The target is an acyl carrier protein from Streptomycetaceae: MTDQQQPAPAIHPRLRDLLVHELRIEPDALNPTSTLAAIGLDSLAEVELSVLLTEEFGTPVTEDQITGLHTLENLNRFFISTSQEG

The starting design is a 71-residue minibinder: MSEEIRRRLRALVFLALIMPAEVVEHYLDMFVEWASREEPELEEEFRRLAATILRIAERSERAREAAAANN

Folding the sequences together gives this model.
Amino acid sequence: MTDQQQPAPAIHPRLRDLLVHELRIEPDALNPTSTLAAIGLDSLAEVELSVLLTEEFGTPVTEDQITGLHTLENLNRFFISTSQEG
Amino acid sequence: MSEEIRRRLRALVFLALIMPAEVVEHYLDMFVEWASREEPELEEEFRRLAATILRIAERSERAREAAAANN
């Protein structure tokens, strides 16, 4: 595990707020390399997140799209990318 | 939660993007009542989801009204 300094984008403050305050995920569980399951995003929370992101972006976000991301880092990249398109 | 509840929530989200907020609110009230009978342990969660979907509907309605006013 040498040289594991990987540049991961910082978690977007708005995404962090949604995860912590709306989905009640523990702030210290938000490691970018963690799986979405490991941070506490269960199947109910995935549905809730899909609805919250639909509100945020104004276009549909499905739970299947979220499931396919697997990690918080990927979710963060998706959030940042989708925010820039809107 | 059940697959049927998930399907109905998805349909309600899409409805929220195109229908008047008052209509969406009616369907959301019916959904919460039905879903809470199906899975009573999730009633608060269903109410939170409905509140968010209603906000989507209200925002979408305002956007459509603003677009119409510009024409």

The site is a largely helical face of the target. L44, V47, V51 and L52 form a hydrophobic strip, with S43, T54 and the acidic E48, E55 and E63 around it, and P60 sits in an adjoining loop. The binder meets this face mainly with helices 1 and 3. All structures and binding outcomes here come from a structure prediction model, and none has been measured. Each trial makes one edit to the working design, the best so far, which at first is the starting design.

Trial 1 is R55S, in the binder's helix 3, where the arginine lies against target E55 and forms a salt bridge with it. The complex with this variant is likely far looser than with the working design. The model cannot place the binder with confidence, so there are no new contacts to read. Serine has neither the charge nor the reach of arginine, and either loss could be responsible. The edit is dropped.

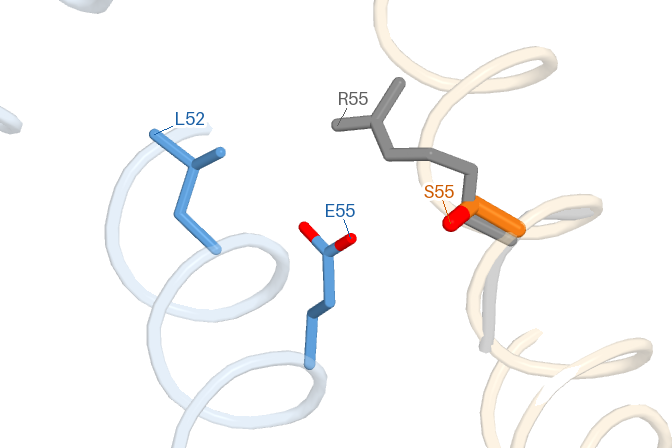
R55S near target L52 and E55, with the variant laid onto the earlier design's pose, the old side chain gray, the new one orange and the target's residues blue. Each close-up shows one of several predicted models, with close polar atoms joined by dashes; some don't hold up in repeat predictions, and the text doesn't count them.

Trial 2 is M1N, at the binder's N-terminus, where methionine rests on target L44 and V47. Taken on its own, the edit appears in the model to disfavor binding. Asparagine makes no lasting contact with the target, probably because a short polar amide is a poor cover for those aliphatic side chains. Elsewhere, binder L9 picks up target V47 while binder L49 loses it, binder V13 leaves target T54, and binder E45 comes close to the like-charged target E48. Methionine stays.

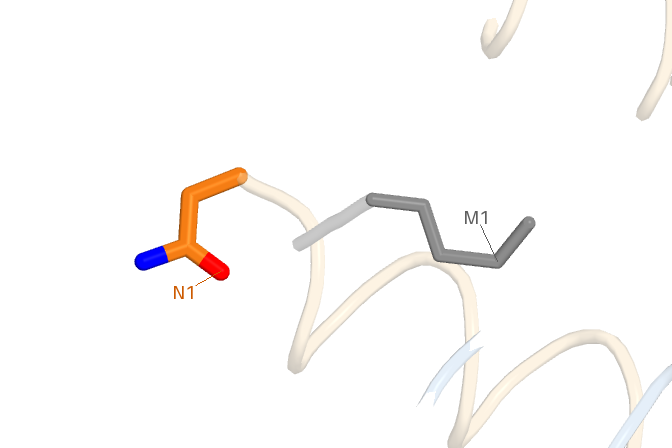
M1N, with the old binder laid onto the new pose and no target residue close enough to be drawn.

Trial 3 is L42K, in a binder loop, where leucine only grazes target L44. Given this edit, the model expects greatly diminished binding. Lysine actually makes fuller contact with target L44, and binder R59 gains a salt bridge to target E55, although binder L49 loses target V47. These contacts do not explain so large a drop. Leucine is kept.

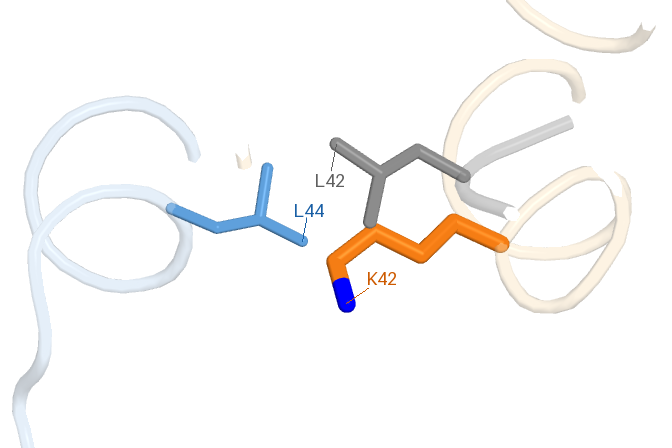
L42K beside target L44.

Trial 4 is R55Y, again replacing the binder arginine that pairs with target E55. The model suggests that it leaves affinity much lower than before, and no reliable pose emerges. Tyrosine is large and can donate a hydrogen bond, so bulk and polarity do not seem to be enough here. The edit is discarded.

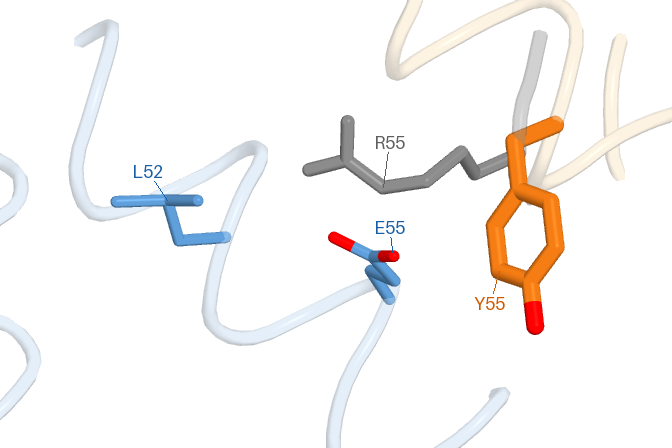
R55Y with target L52 and E55.

Trial 5 is R6K, in the binder's helix 1. This arginine hydrogen bonds to target S43, leans on V47 and forms a salt bridge with E63. With lysine, the binder is predicted to bind about as well as before. Only the contact with target V47 remains, so the specific polar pairings look dispensable, perhaps because lysine still supplies positive charge near an acidic surface. With no gain, the working design keeps arginine.

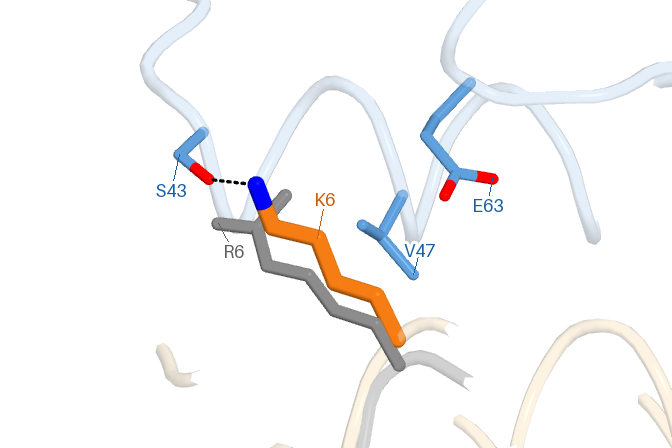
R6K among target S43, V47 and E63.

Trial 6 is R55M, which puts a long, flexible side chain where the binder's arginine lies along target E55 and pairs with its carboxylate. Against the working design, predicted binding is far weaker, and the pose is again uncertain. Methionine mimics the nonpolar stem of arginine but lacks its charged tip, which points to the salt bridge as the important part. R55 is retained.

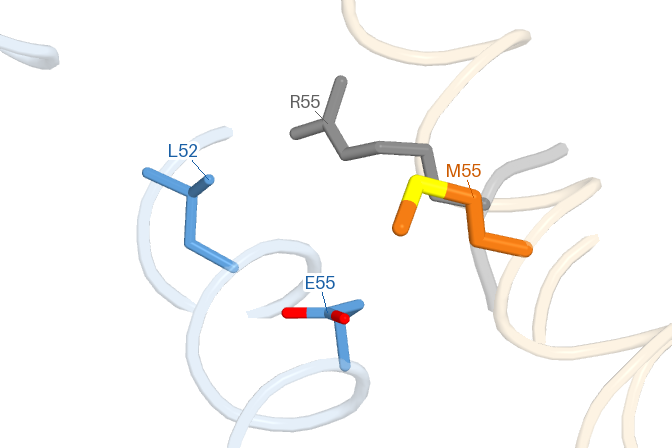
R55M near target L52 and E55.

Trial 7 is F14M, in helix 1, where the binder's phenylalanine sits against target P60. The complex bearing this edit is likely tighter than with the working design. Methionine touches the same proline, so the contacts alone do not account for the gain. A flexible side chain may simply settle against the proline ring more easily than a rigid aromatic one. F14M enters the working design.

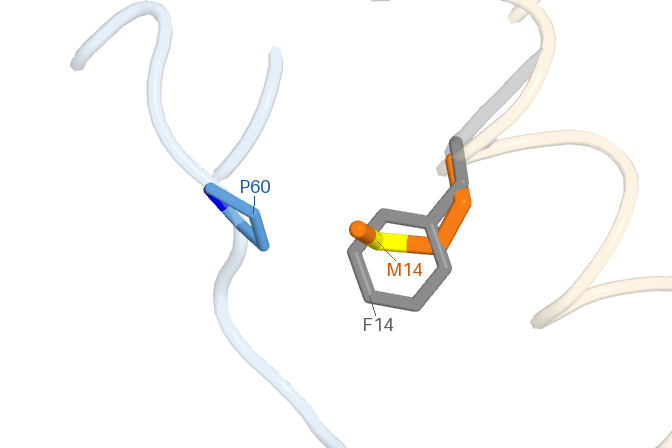
F14M against target P60.

Trial 8 is R6M. In the updated working design, the binder's R6 hydrogen bonds to target S43. By itself, this edit appears to disfavor predicted binding strongly. Methionine lies against target S43 and V47, and binder L9 also reaches V47, but the extra packing does not compensate. Since lysine lacks the hydrogen bond too and is tolerated, the missing positive charge is the likelier cause. The edit is not kept.

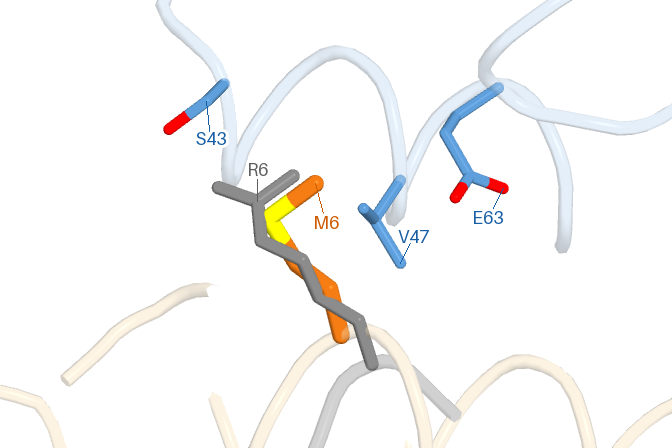
R6M with target S43, V47 and E63.

Trial 9 repeats R55Y, now in the design carrying M14, where binder R55 still lies against target E55 and pairs with it. The model expects sharply diminished binding and again cannot settle on a pose. The improvement in helix 1 evidently does not make up for the lost charge pair in helix 3, and arginine stays.

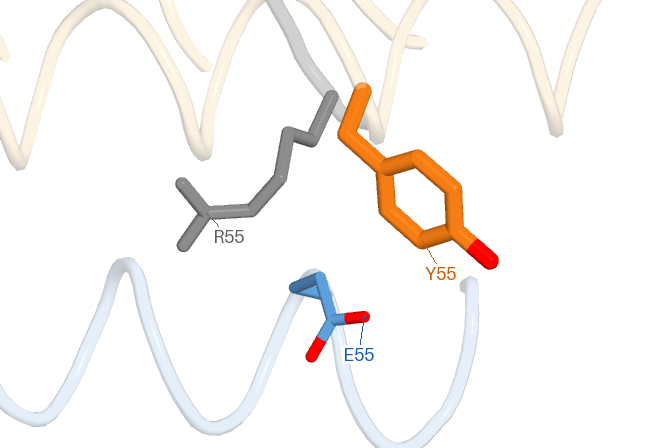
R55Y beside target E55.

Trial 10 is L17G, which removes a helix 1 side chain of the binder that rests on target P60. The model suggests that affinity ends up far lower than before. Glycine has no persistent contact with the target. The loss of hydrophobic cover on the proline is a likely cause, and glycine may also destabilize the helix. The working design is unchanged.

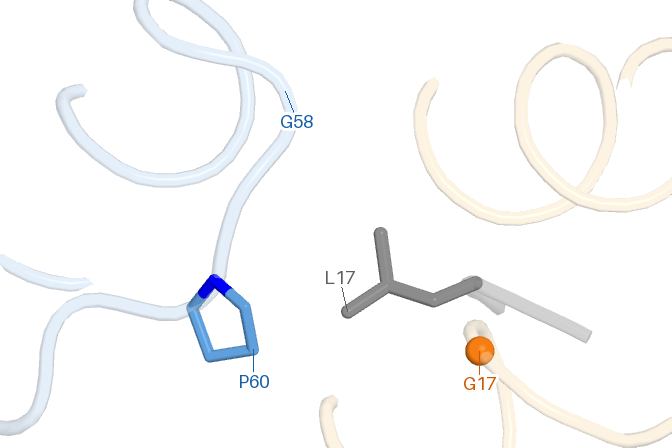
L17G near target G58 and P60.

Trial 11 is T52Q, in the binder's helix 3, where threonine nestles against target V51, L52 and E55. The edit is predicted to make the design bind much worse. Glutamine only brushes target E48, V51 and L52. Around it the interface shifts: binder L17 reaches target T54, binder I56 reaches target V51, and binder R59 trades its hydrogen bond to the backbone of target E55 for a salt bridge. Compact threonine probably fits this mostly nonpolar spot in a way that a longer amide cannot, and it remains in place.

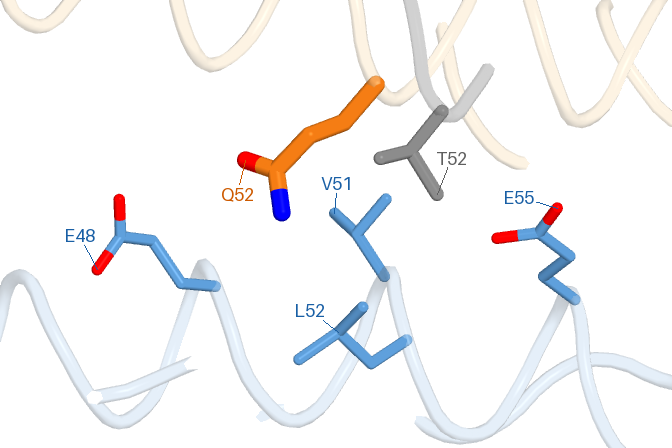
T52Q among target E48, V51, L52 and E55.

Trial 12 is I53Y, at the next position of helix 3, where the binder's isoleucine touches target V51 in the working design. Compared with that design, the variant is computed to bind far more weakly, and its placement is unreliable. Tyrosine may be too large for the space, crowding either the target or the binder's own helices, but without a pose this is conjecture. Isoleucine is kept.

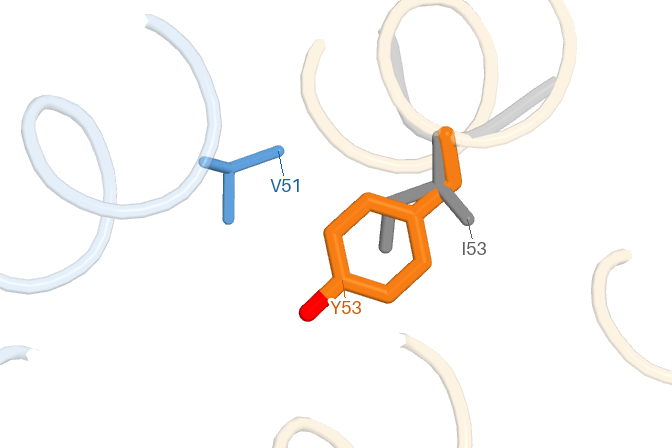
I53Y near target V51, with the variant laid onto the earlier design's pose.

Trial 13 is V13R, in helix 1, where the binder's valine contacts target T54. The resulting complex is likely much looser than with the working design. Yet the arginine looks well connected: it hydrogen bonds to target S50 and the backbone of V61, lies against V51 and forms a salt bridge with E63. Those contacts do not explain the result. One possibility is that burying a large charged group in a valine's place costs more than the new bonds return. The edit is dropped.

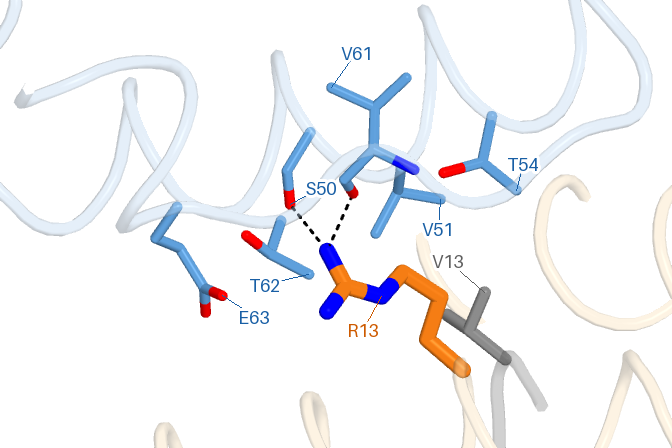
V13R with target S50, V51, T54, V61 and E63.

Trial 14 is R6E, reversing the charge of the binder residue that hydrogen bonds to target S43. Taken alone, it appears in the prediction to disfavor binding heavily. Glutamate keeps a hydrogen bond to target S43, adds one to the backbone of L44, and touches S43 and V47, but it also sits near the like-charged E63. Binder T52 meanwhile loses target L52. Alongside lysine and methionine, this suggests that positive charge matters more at position 6 than hydrogen bonding does. R6 stays.

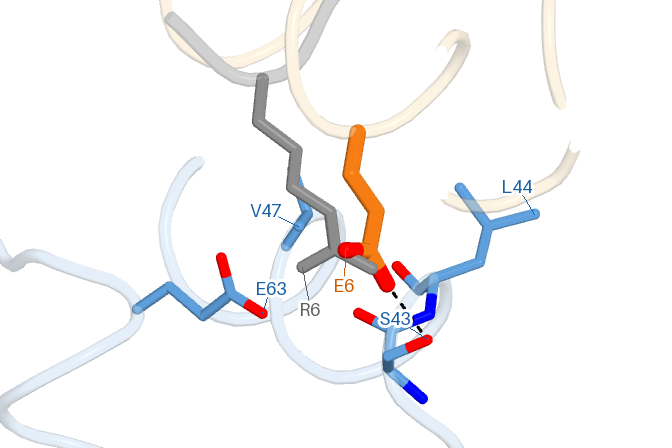
R6E among target S43, L44, V47 and E63.

Trial 15 is L17F, at the binder leucine that rests on target P60. Given this edit, the model expects improved binding. Phenylalanine keeps the proline and spreads across target T54, G58 and T59, while binder V13 gives up its contact with T54. The broad ring probably covers the junction of the target's helix and loop better than leucine can, which fits the loss seen with glycine. L17F joins F14M in the working design.

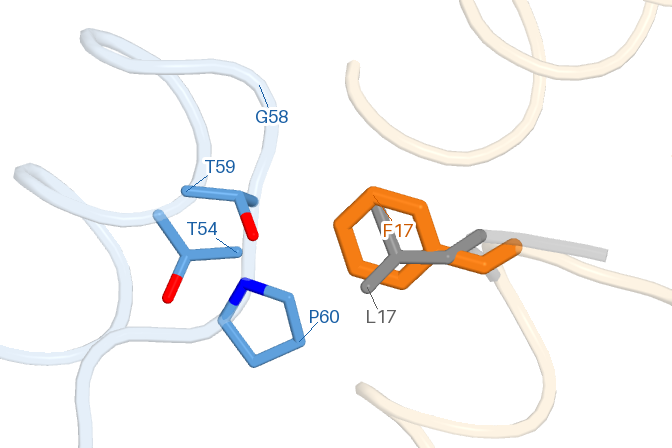
L17F against target T54, G58, T59 and P60.

Trial 16 is E45L, in helix 3, where the binder's glutamate lies against target L44. The model suggests that this leaves affinity higher than before. Leucine contacts both target L44 and E48, and nearby binder M1 and L42 settle onto target V47 and L44, respectively. The edit gives L44 a hydrophobic partner and removes a negative charge from the neighborhood of E48, and either could help. It is carried forward.

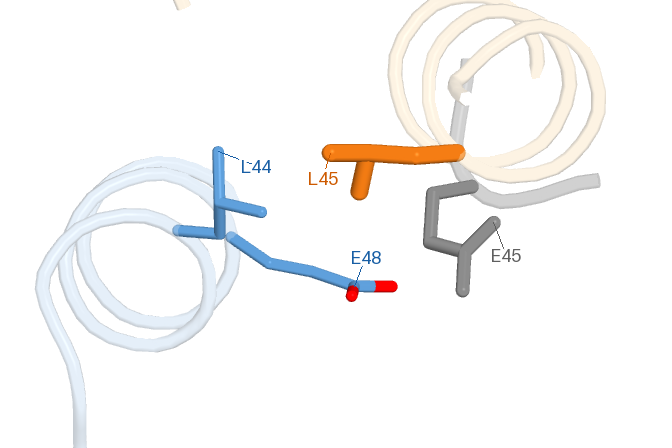
E45L with target L44 and E48.

Trial 17 is I56W, farther along helix 3, where the binder's isoleucine sits against target T54 and E55. With tryptophan, the design is predicted to bind far worse, and the model finds no dependable pose. The indole may be too bulky for this position, and could disturb the neighboring pair between binder R55 and target E55, though there are no contacts to confirm it. Isoleucine stays.

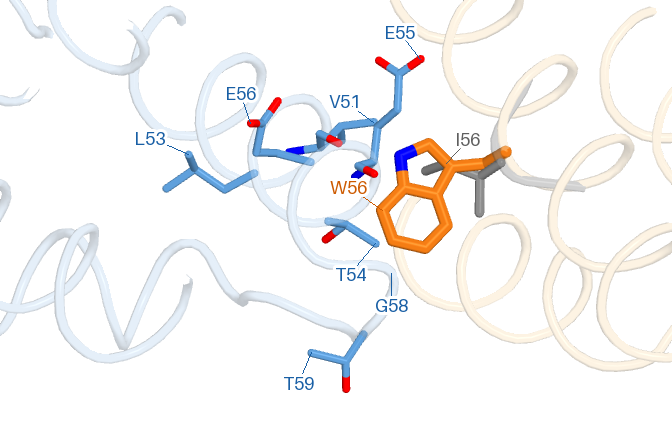
I56W near target V51, T54, E55 and G58, with the variant laid onto the earlier design's pose.

Trial 18 is L49I, in helix 3, where the binder's leucine lies across target V47, E48 and V51. Against the working design, predicted binding is about equivalent. Isoleucine keeps target E48 and V51 but lets go of V47, so a similarly sized aliphatic side chain seems to serve without that contact. The edit is not adopted.

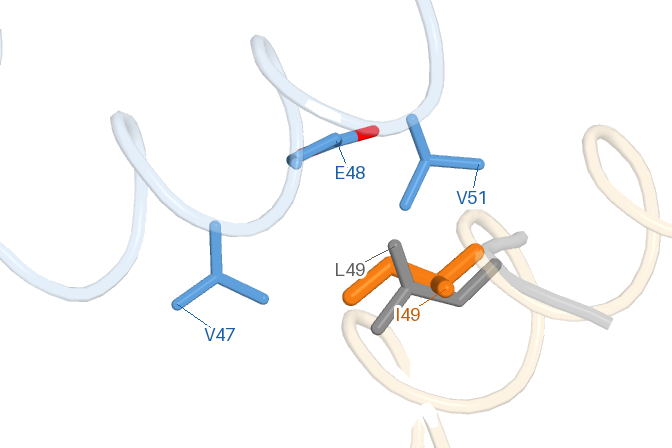
L49I with target V47, E48 and V51.

The best design overall carries F14M/L17F/E45L. It is predicted to bind far better than the starting design, with a confidently modelled interface.

Its sequence is: MSEEIRRRLRALVMLAFIMPAEVVEHYLDMFVEWASREEPELEELFRRLAATILRIAERSERAREAAAANN

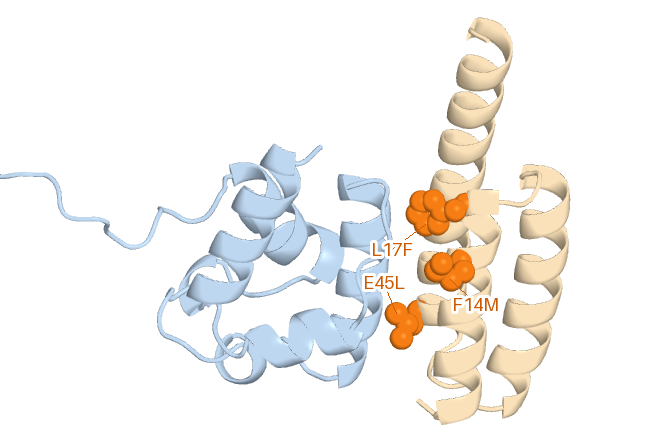
The final complex, with the target pale blue, the binder pale orange and the side chains that differ from the start shown as orange spheres.

For this target, the predictions favor a close-fitting nonpolar surface with positive charges at its edges. Binder R55, opposite target E55, seems essential, as none of the uncharged replacements tried gives a confident pose. Binder position 6, near target E63, favors a positive charge, whether from arginine or lysine. Binder R10 and R48 also pair with target E63 and E48, and R59 bonds to the backbone of target E55, but these positions are untested.

Along the target's hydrophobic strip, the predictions favor methionine at binder position 1 and leucines at 42 and 45 around target L44, leucine or isoleucine at 49 over target V51, and compact threonine at 52. At the target's P60 loop, they favor flexible methionine at binder position 14 and the broad ring of phenylalanine at 17.

They argue against neutral or acidic residues at binder position 6, uncharged ones at 55, large aromatics at 53 and 56, and glycine at 17. The polar or charged replacements tried at 1, 13, 42 and 52 are disfavored too. Even on this acidic face, added positive charge is not predicted to help everywhere, and new contacts are not enough to make an edit favorable.